Client: What surface does this 94-residue minibinder cover on its target, an IS110 family transposase from Oxalobacteraceae?

Target: SEEDKMQVWYLGIDVAKAKVDCALRQPDGKHKHKVFDNNRSGFEELHQWLLEREVTELHVCMEATGVYWENIAEYLANQGYVV

Starting binder: NNLNEYFSPKFFEELEKVARKLAGEKNIKVEEDKNGNTIVRVKNGFSRKQLEKLLERFPFLKKLLEQPSVQVIIRKHYTLLISKEGRFILRRKR

The predicted pose of the binder on its target:
């Protein structure tokens, strides 16, 4: 079925106080990189960046650096990707 | 093996059940949003012992949390945030 051919995208995030550095791994193995502010506006830009690429299933990984990861992790978890 | 094999609807259903049991009602917050999604949050996060018991039940998650220590898994009907410090949020999507 079409679902058996779905590919999961991967997003590695290097989190800092003011910025999040995102590395998106495409299904073909190529990476795209972009930096966003570590705030709501930056998270919304990241969300649009993912939507432009039609990402629907995603596996996000990051290290816990202080408390700076909590907002972006909760933002991504709460998106639910209701489009 | 295929990540979709591990993150099936049955996996998320069982994970929710075990997480609610381990956290107990006083440390669990269950909400429903306007779209019918259910959000299950362990309010203060799992204790070390609770997380250990969860990961013993779900050894694939234990392996994922070895590195990196924070995982957000987004699927069609479920989203999970889990961390090595015990943060747990599961969103069941309509």
């Amino acid at each position: 079925s079409e679902e058996d051919k779905m590919q999961v995208w991967y997003l590695g995030i290097d989190v800092a106080k003011a910025k999040v550095d995102c590395a998106l791994r495409q299904p073909d193995g190529k990476h795209k990189h972009k930096v966003f502010d570590n705030n709501r506006s930056g998270f919304e830009e990241l969300h649009q960046w993912l939507l432009e690429r039609e990402v629907t299933e995603l596996h996000v990984c990051m290290e816990a650096t202080g408390v700076y990861w909590e907002n972006i992790a909760e933002y991504l978890a709460n998106q639910g990707y209701v489009v | 093996n295929n990540l979709n094999e591990y993150f099936s609807p049955k996996f998320f259903e069982e994970l929710e059940k075990v997480a609610r049991k381990l956290a107990g009602e006083k440390n669990i917050k269950v909400e429903e949003d306007k779209n019918g999604n259910t959000i299950v949050r362990v309010k203060n996060g799992f204790s070390r012992k609770q997380l250990e018991k969860l990961l013993e039940r779900f050894p694939f998650l234990k392996k994922l949390l070895e590195q990196p220590s924070v995982q957000v898994i987004i699927r069609k009907h479920y989203t999970l945030l889990i961390s090595k410090e015990g943060r747990f949020i599961l969103r069941r999507k309509r």

Consultant: It covers a strand edge and the neighboring helix. The binder's third strand pairs with target L58, V60 and M62, while its side chains reach the helix from W69 to N78. Every structure and outcome here is computed, not measured.

Client: What happens with V72I and E85D?

Consultant: This mutant is predicted to improve binding and becomes the working design. Binder I72 keeps the backbone hydrogen bond to target V60 and still packs against V60, A73 and L76, though not A77. The shorter loop residue D85 settles against target W69, and binder P68 gains a backbone bond to target A64. Either replacement could be responsible.

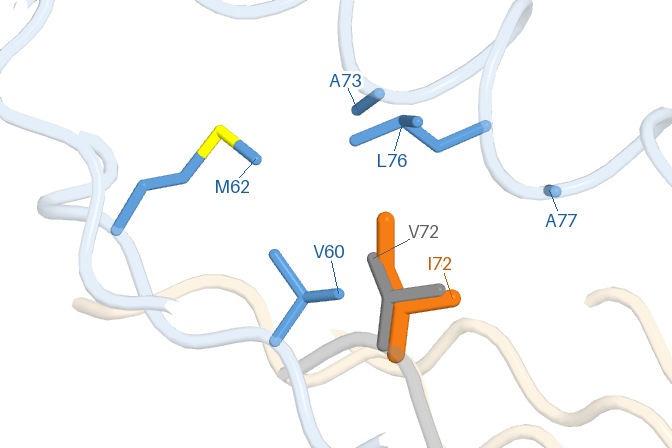
V72I beside target V60, A73 and L76, with the old side chain gray, the new one orange and target residues blue. Only one of the repeated predictions is pictured each time, with dashes for its possible hydrogen bonds; the text goes by what most predictions agree on, which may be fewer bonds.

Client: And F7L with R75H?

Consultant: The pair is expected to hurt. Binder loop residue R75 lay against target E57 and hydrogen-bonded to the L58 backbone; histidine only grazes E57. Binder L7 loses phenylalanine's faint contact with target H59. Either loss may matter.

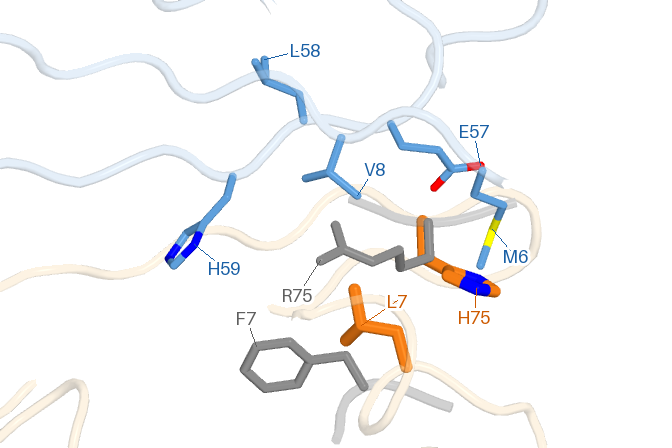
R75H and F7L near target E57, L58 and H59.

Client: How about Q71E and I72T in the pairing strand?

Consultant: They are predicted to impair binding severely, leaving no reliable pose. Binder Q71 hydrogen-bonded to target H59, and I72 sat among nonpolar side chains. A new charge beside a smaller, more polar residue plausibly unsettles that arrangement.

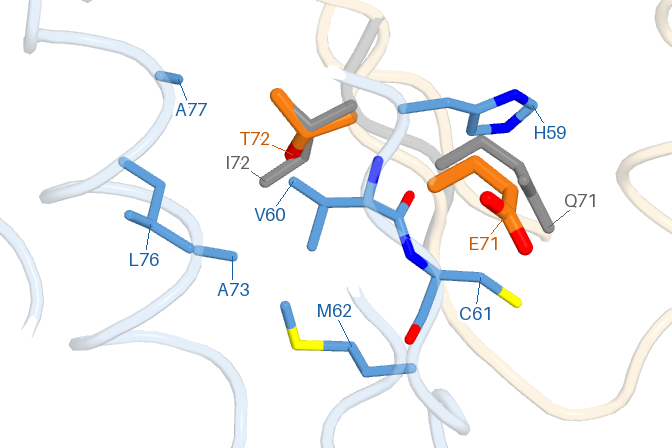
I72T and Q71E overlaid on the earlier pose, near target H59, V60 and A73.

Client: What do L64M and R75S do?

Consultant: Predicted binding is about unchanged, so the working design stays. Methionine in the binder's fourth helix only brushes target H59, where leucine packed, and serine gives up arginine's bond to target L58. Those contacts seem dispensable here, so losing that bond may not explain the histidine mutant.

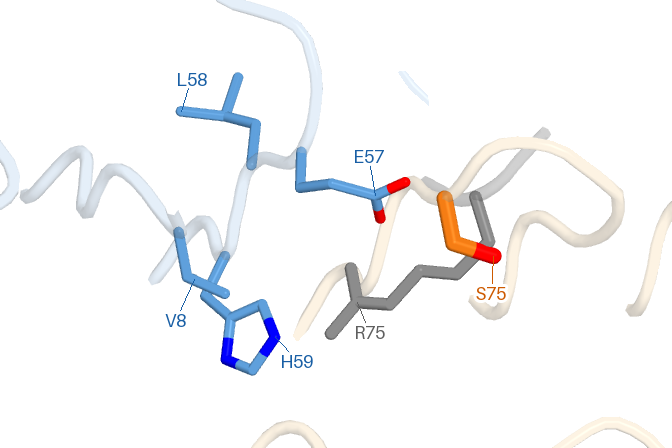
R75S near target E57 and L58.

Client: What about R41A and R91E?

Consultant: Together they are expected to hurt badly, and the binder's placement becomes uncertain. Alanine removes the salt bridge from R41, on the binder's second strand, to target E74. Binder R91 only skimmed the helix end around target N78, but reversing its charge may also disfavor approach to this acidic surface.

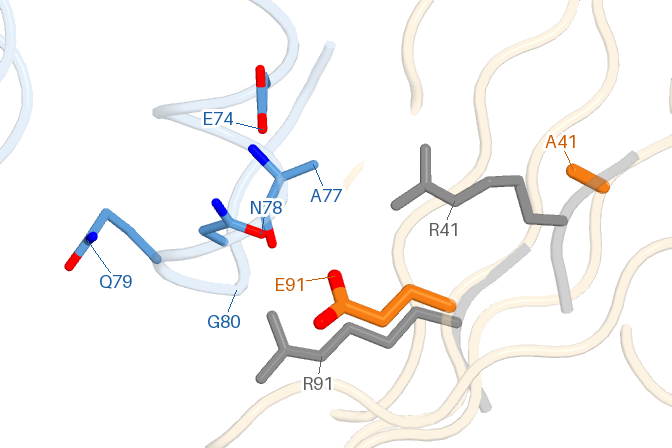
R91E and R41A near target E74, A77 and N78.

Client: Suppose we take I72V with I73H?

Consultant: A large loss of binding is predicted, with no dependable pose. Valine already fitted binder position 72 at the start, so suspicion falls on histidine, which replaces an isoleucine packed against target H59. That remains an inference, since both change together.

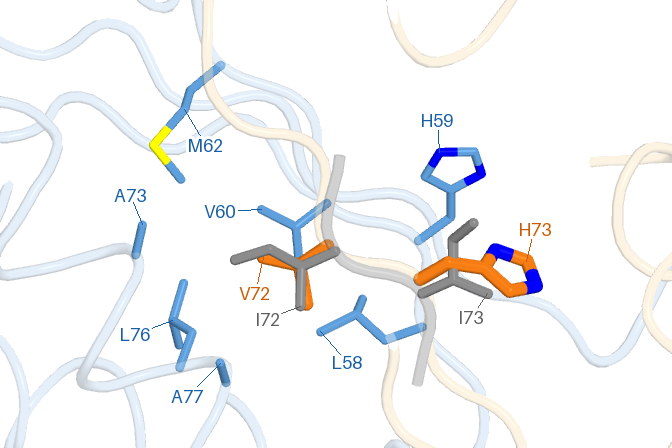
I72V and I73H overlaid on the earlier pose, near target H59, V60 and A73.

Client: And K76Y with T79R?

Consultant: These are expected to hurt greatly, and no convincing complex emerges. Binder loop residue K76 hardly met the target, while T79, on the fourth strand, rested against target A77. Arginine may be too bulky for that close approach, though tyrosine could contribute.

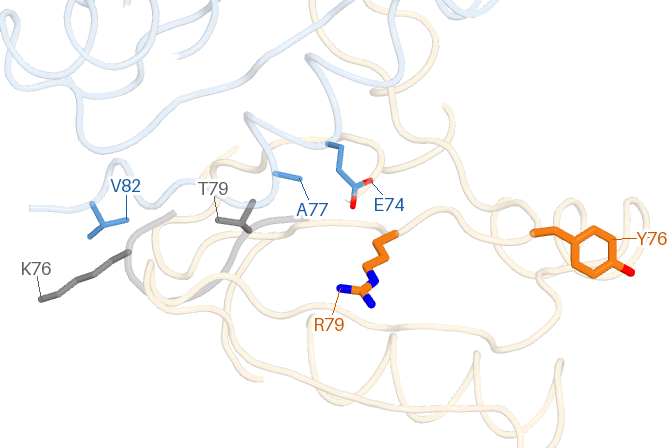
T79R and K76Y overlaid on the earlier pose, near target E74, A77 and V82.

Client: How does I72Q with I73L fare?

Consultant: It is predicted to impair binding sharply, without a trustworthy pose. Glutamine brings a polar amide to where isoleucine met target V60, A73 and L76. Leucine stays hydrophobic but lacks the beta branching that favors strands, which could weaken the pairing.

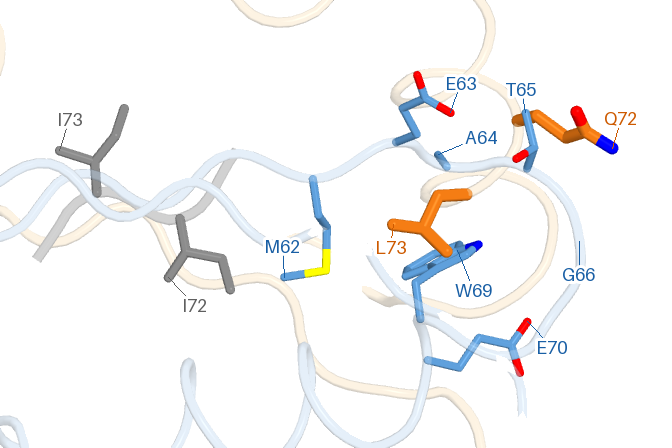
I72Q and I73L overlaid on the earlier pose, with target M62, W69 and E70 among the residues drawn.

Client: What about L64E and V70I?

Consultant: The mutant is expected to hurt considerably. Binder E64 scarcely reaches target H59, where leucine packed. In the pairing strand, I70 keeps its contacts with target M62 and W69 but loses A64, and the P68 backbone bond to A64 disappears. The extra bulk may displace this end of the strand.

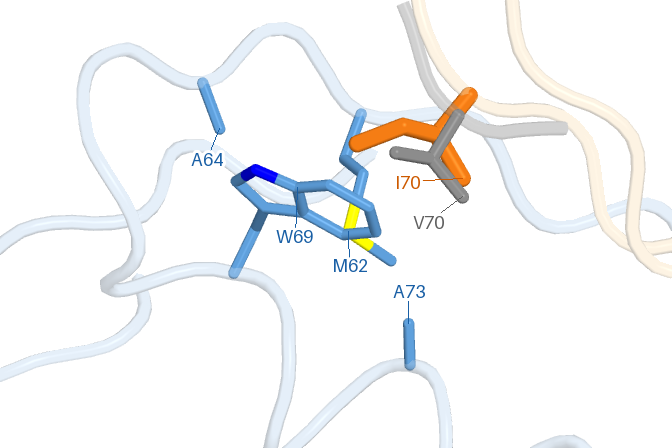
V70I among target M62, A64 and W69.

Client: And P68S with S69G, at the entry to that strand?

Consultant: This pair is predicted to improve binding and joins the working design. Binder S68 gives up proline's backbone bond to target A64, but G69 forms one with target M62, where serine made only glancing contact. Binder S83 also meets target W69. Added flexibility may let the strand pair more closely.

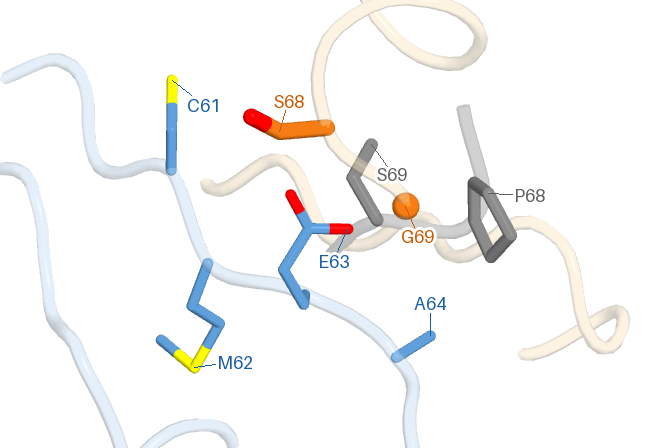
S69G and P68S beside target C61, M62, E63 and A64.

Client: What do I73S and K76T give?

Consultant: They are expected to hurt heavily, leaving the pose unresolved. Both original binder residues touch the target only lightly in the working design, so contacts explain little. Serine may support the strand less well than isoleucine.

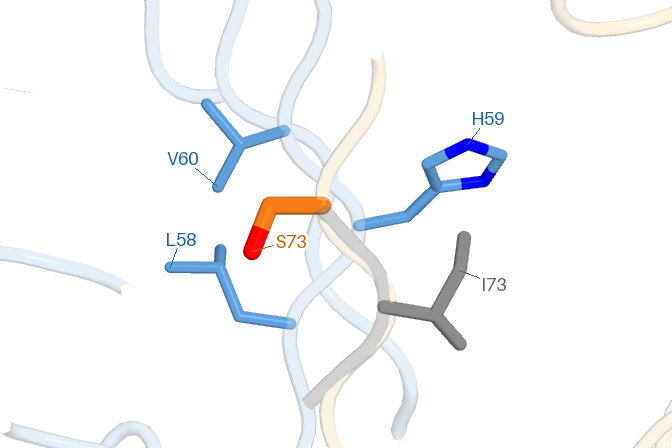
I73S overlaid on the earlier pose, near target L58, H59 and V60.

Client: How about L64G and R87Q?

Consultant: Predicted binding is greatly impaired. Glutamine on the binder's fifth strand still lies against target W69 but loses arginine's salt bridge to E70, and the bridge from binder R41 to target E74 also goes. Glycine abandons target H59 and may loosen its own helix.

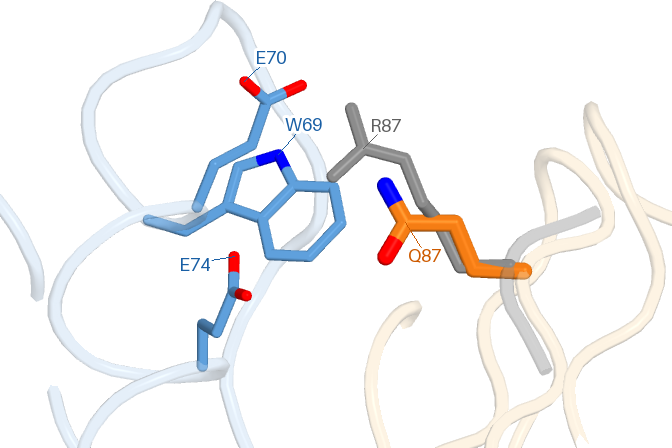
R87Q near target W69, E70 and E74.

Client: And Y6E with Q71H?

Consultant: These are expected to help, and both enter the working design. Binder H71 hydrogen-bonds to target H59, as glutamine did, while position 6, in the first helix, has no lasting target contact either way. The contacts do not explain the gain.

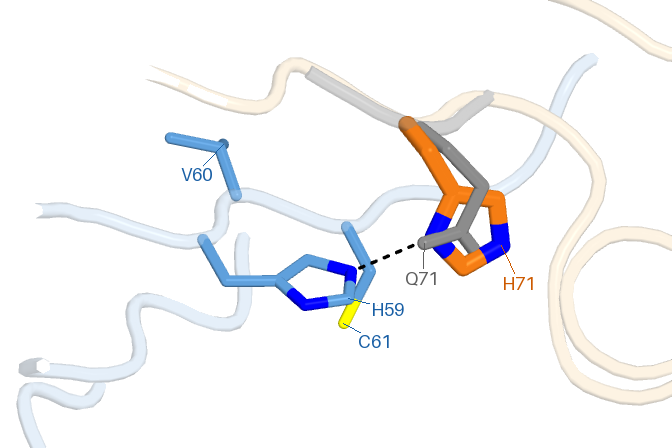
Q71H beside target H59, V60 and C61.

Client: What about L3V and V70E?

Consultant: They are predicted to impair binding drastically, and no pose is secure. Binder L3 merely grazed target Y10, whereas V70 nestled among target M62, A64 and W69. A charge in that nonpolar pocket is the likelier problem.

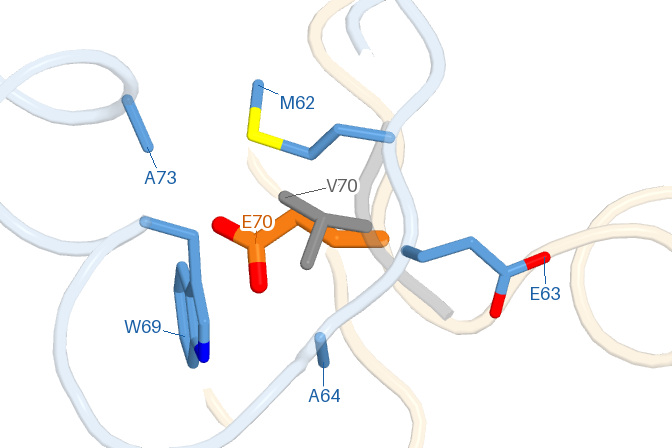
V70E near target M62, A64 and W69.

Client: How do I72M and R75T fare?

Consultant: Expect them to hurt substantially. Binder M72 keeps isoleucine's contacts and also reaches target M62, but binder G69 loses its backbone bond there and V70 leaves target A64. T75 retains target E57 but loses V8 and L58. Since serine was tolerated at 75 earlier, methionine crowding the strand seems the likelier cause.

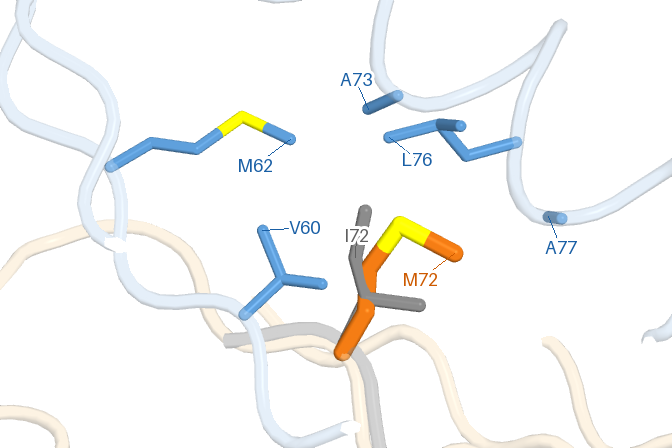
I72M among target V60, M62, A73, L76 and A77.

Client: And N1I with V70L?

Consultant: This mutant is predicted to impair binding markedly. Binder L70 keeps target M62 and W69 but trades A64 for A73, while binder D85 leaves target W69. The binder's N-terminus loses only a faint touch on target Y10. As with isoleucine, position 70 may be overfilled.

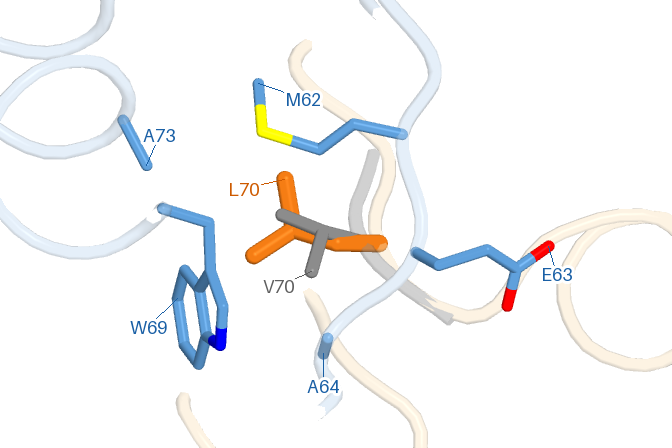
V70L among target M62, A64, W69 and A73.

Client: Which design comes out best, and what does this target want?

Consultant: The best carries Y6E, P68S, S69G, Q71H, V72I and E85D. It has a confidently modelled interface and is predicted to bind far better than the start.

Final binder: NNLNEEFSPKFFEELEKVARKLAGEKNIKVEEDKNGNTIVRVKNGFSRKQLEKLLERFPFLKKLLEQSGVHIIIRKHYTLLISKDGRFILRRKR

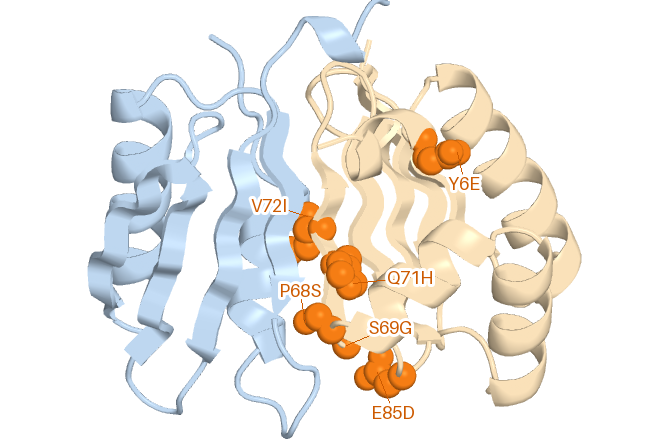
The final complex, with the target pale blue, the binder pale orange and side chains that differ from the start as orange spheres.

Consultant: The predictions favor a strand whose backbone pairs with target M62, V60 and L58 through binder positions 69, 70, 72 and 74, entered through a flexible serine and glycine. They favor compact, beta-branched hydrophobes: valine at 70, and isoleucine at 72, 73 and 74. Binder 71 suits a hydrogen-bond partner for target H59, and 79 a small side chain against target A77. Binder R41 and R87 supply positive charge for target E74 and E70.

The predictions discourage polar or longer side chains at 70 and 72, replacing I73, and removing those two arginines. Because replacements came in pairs, each single-position preference remains an inference.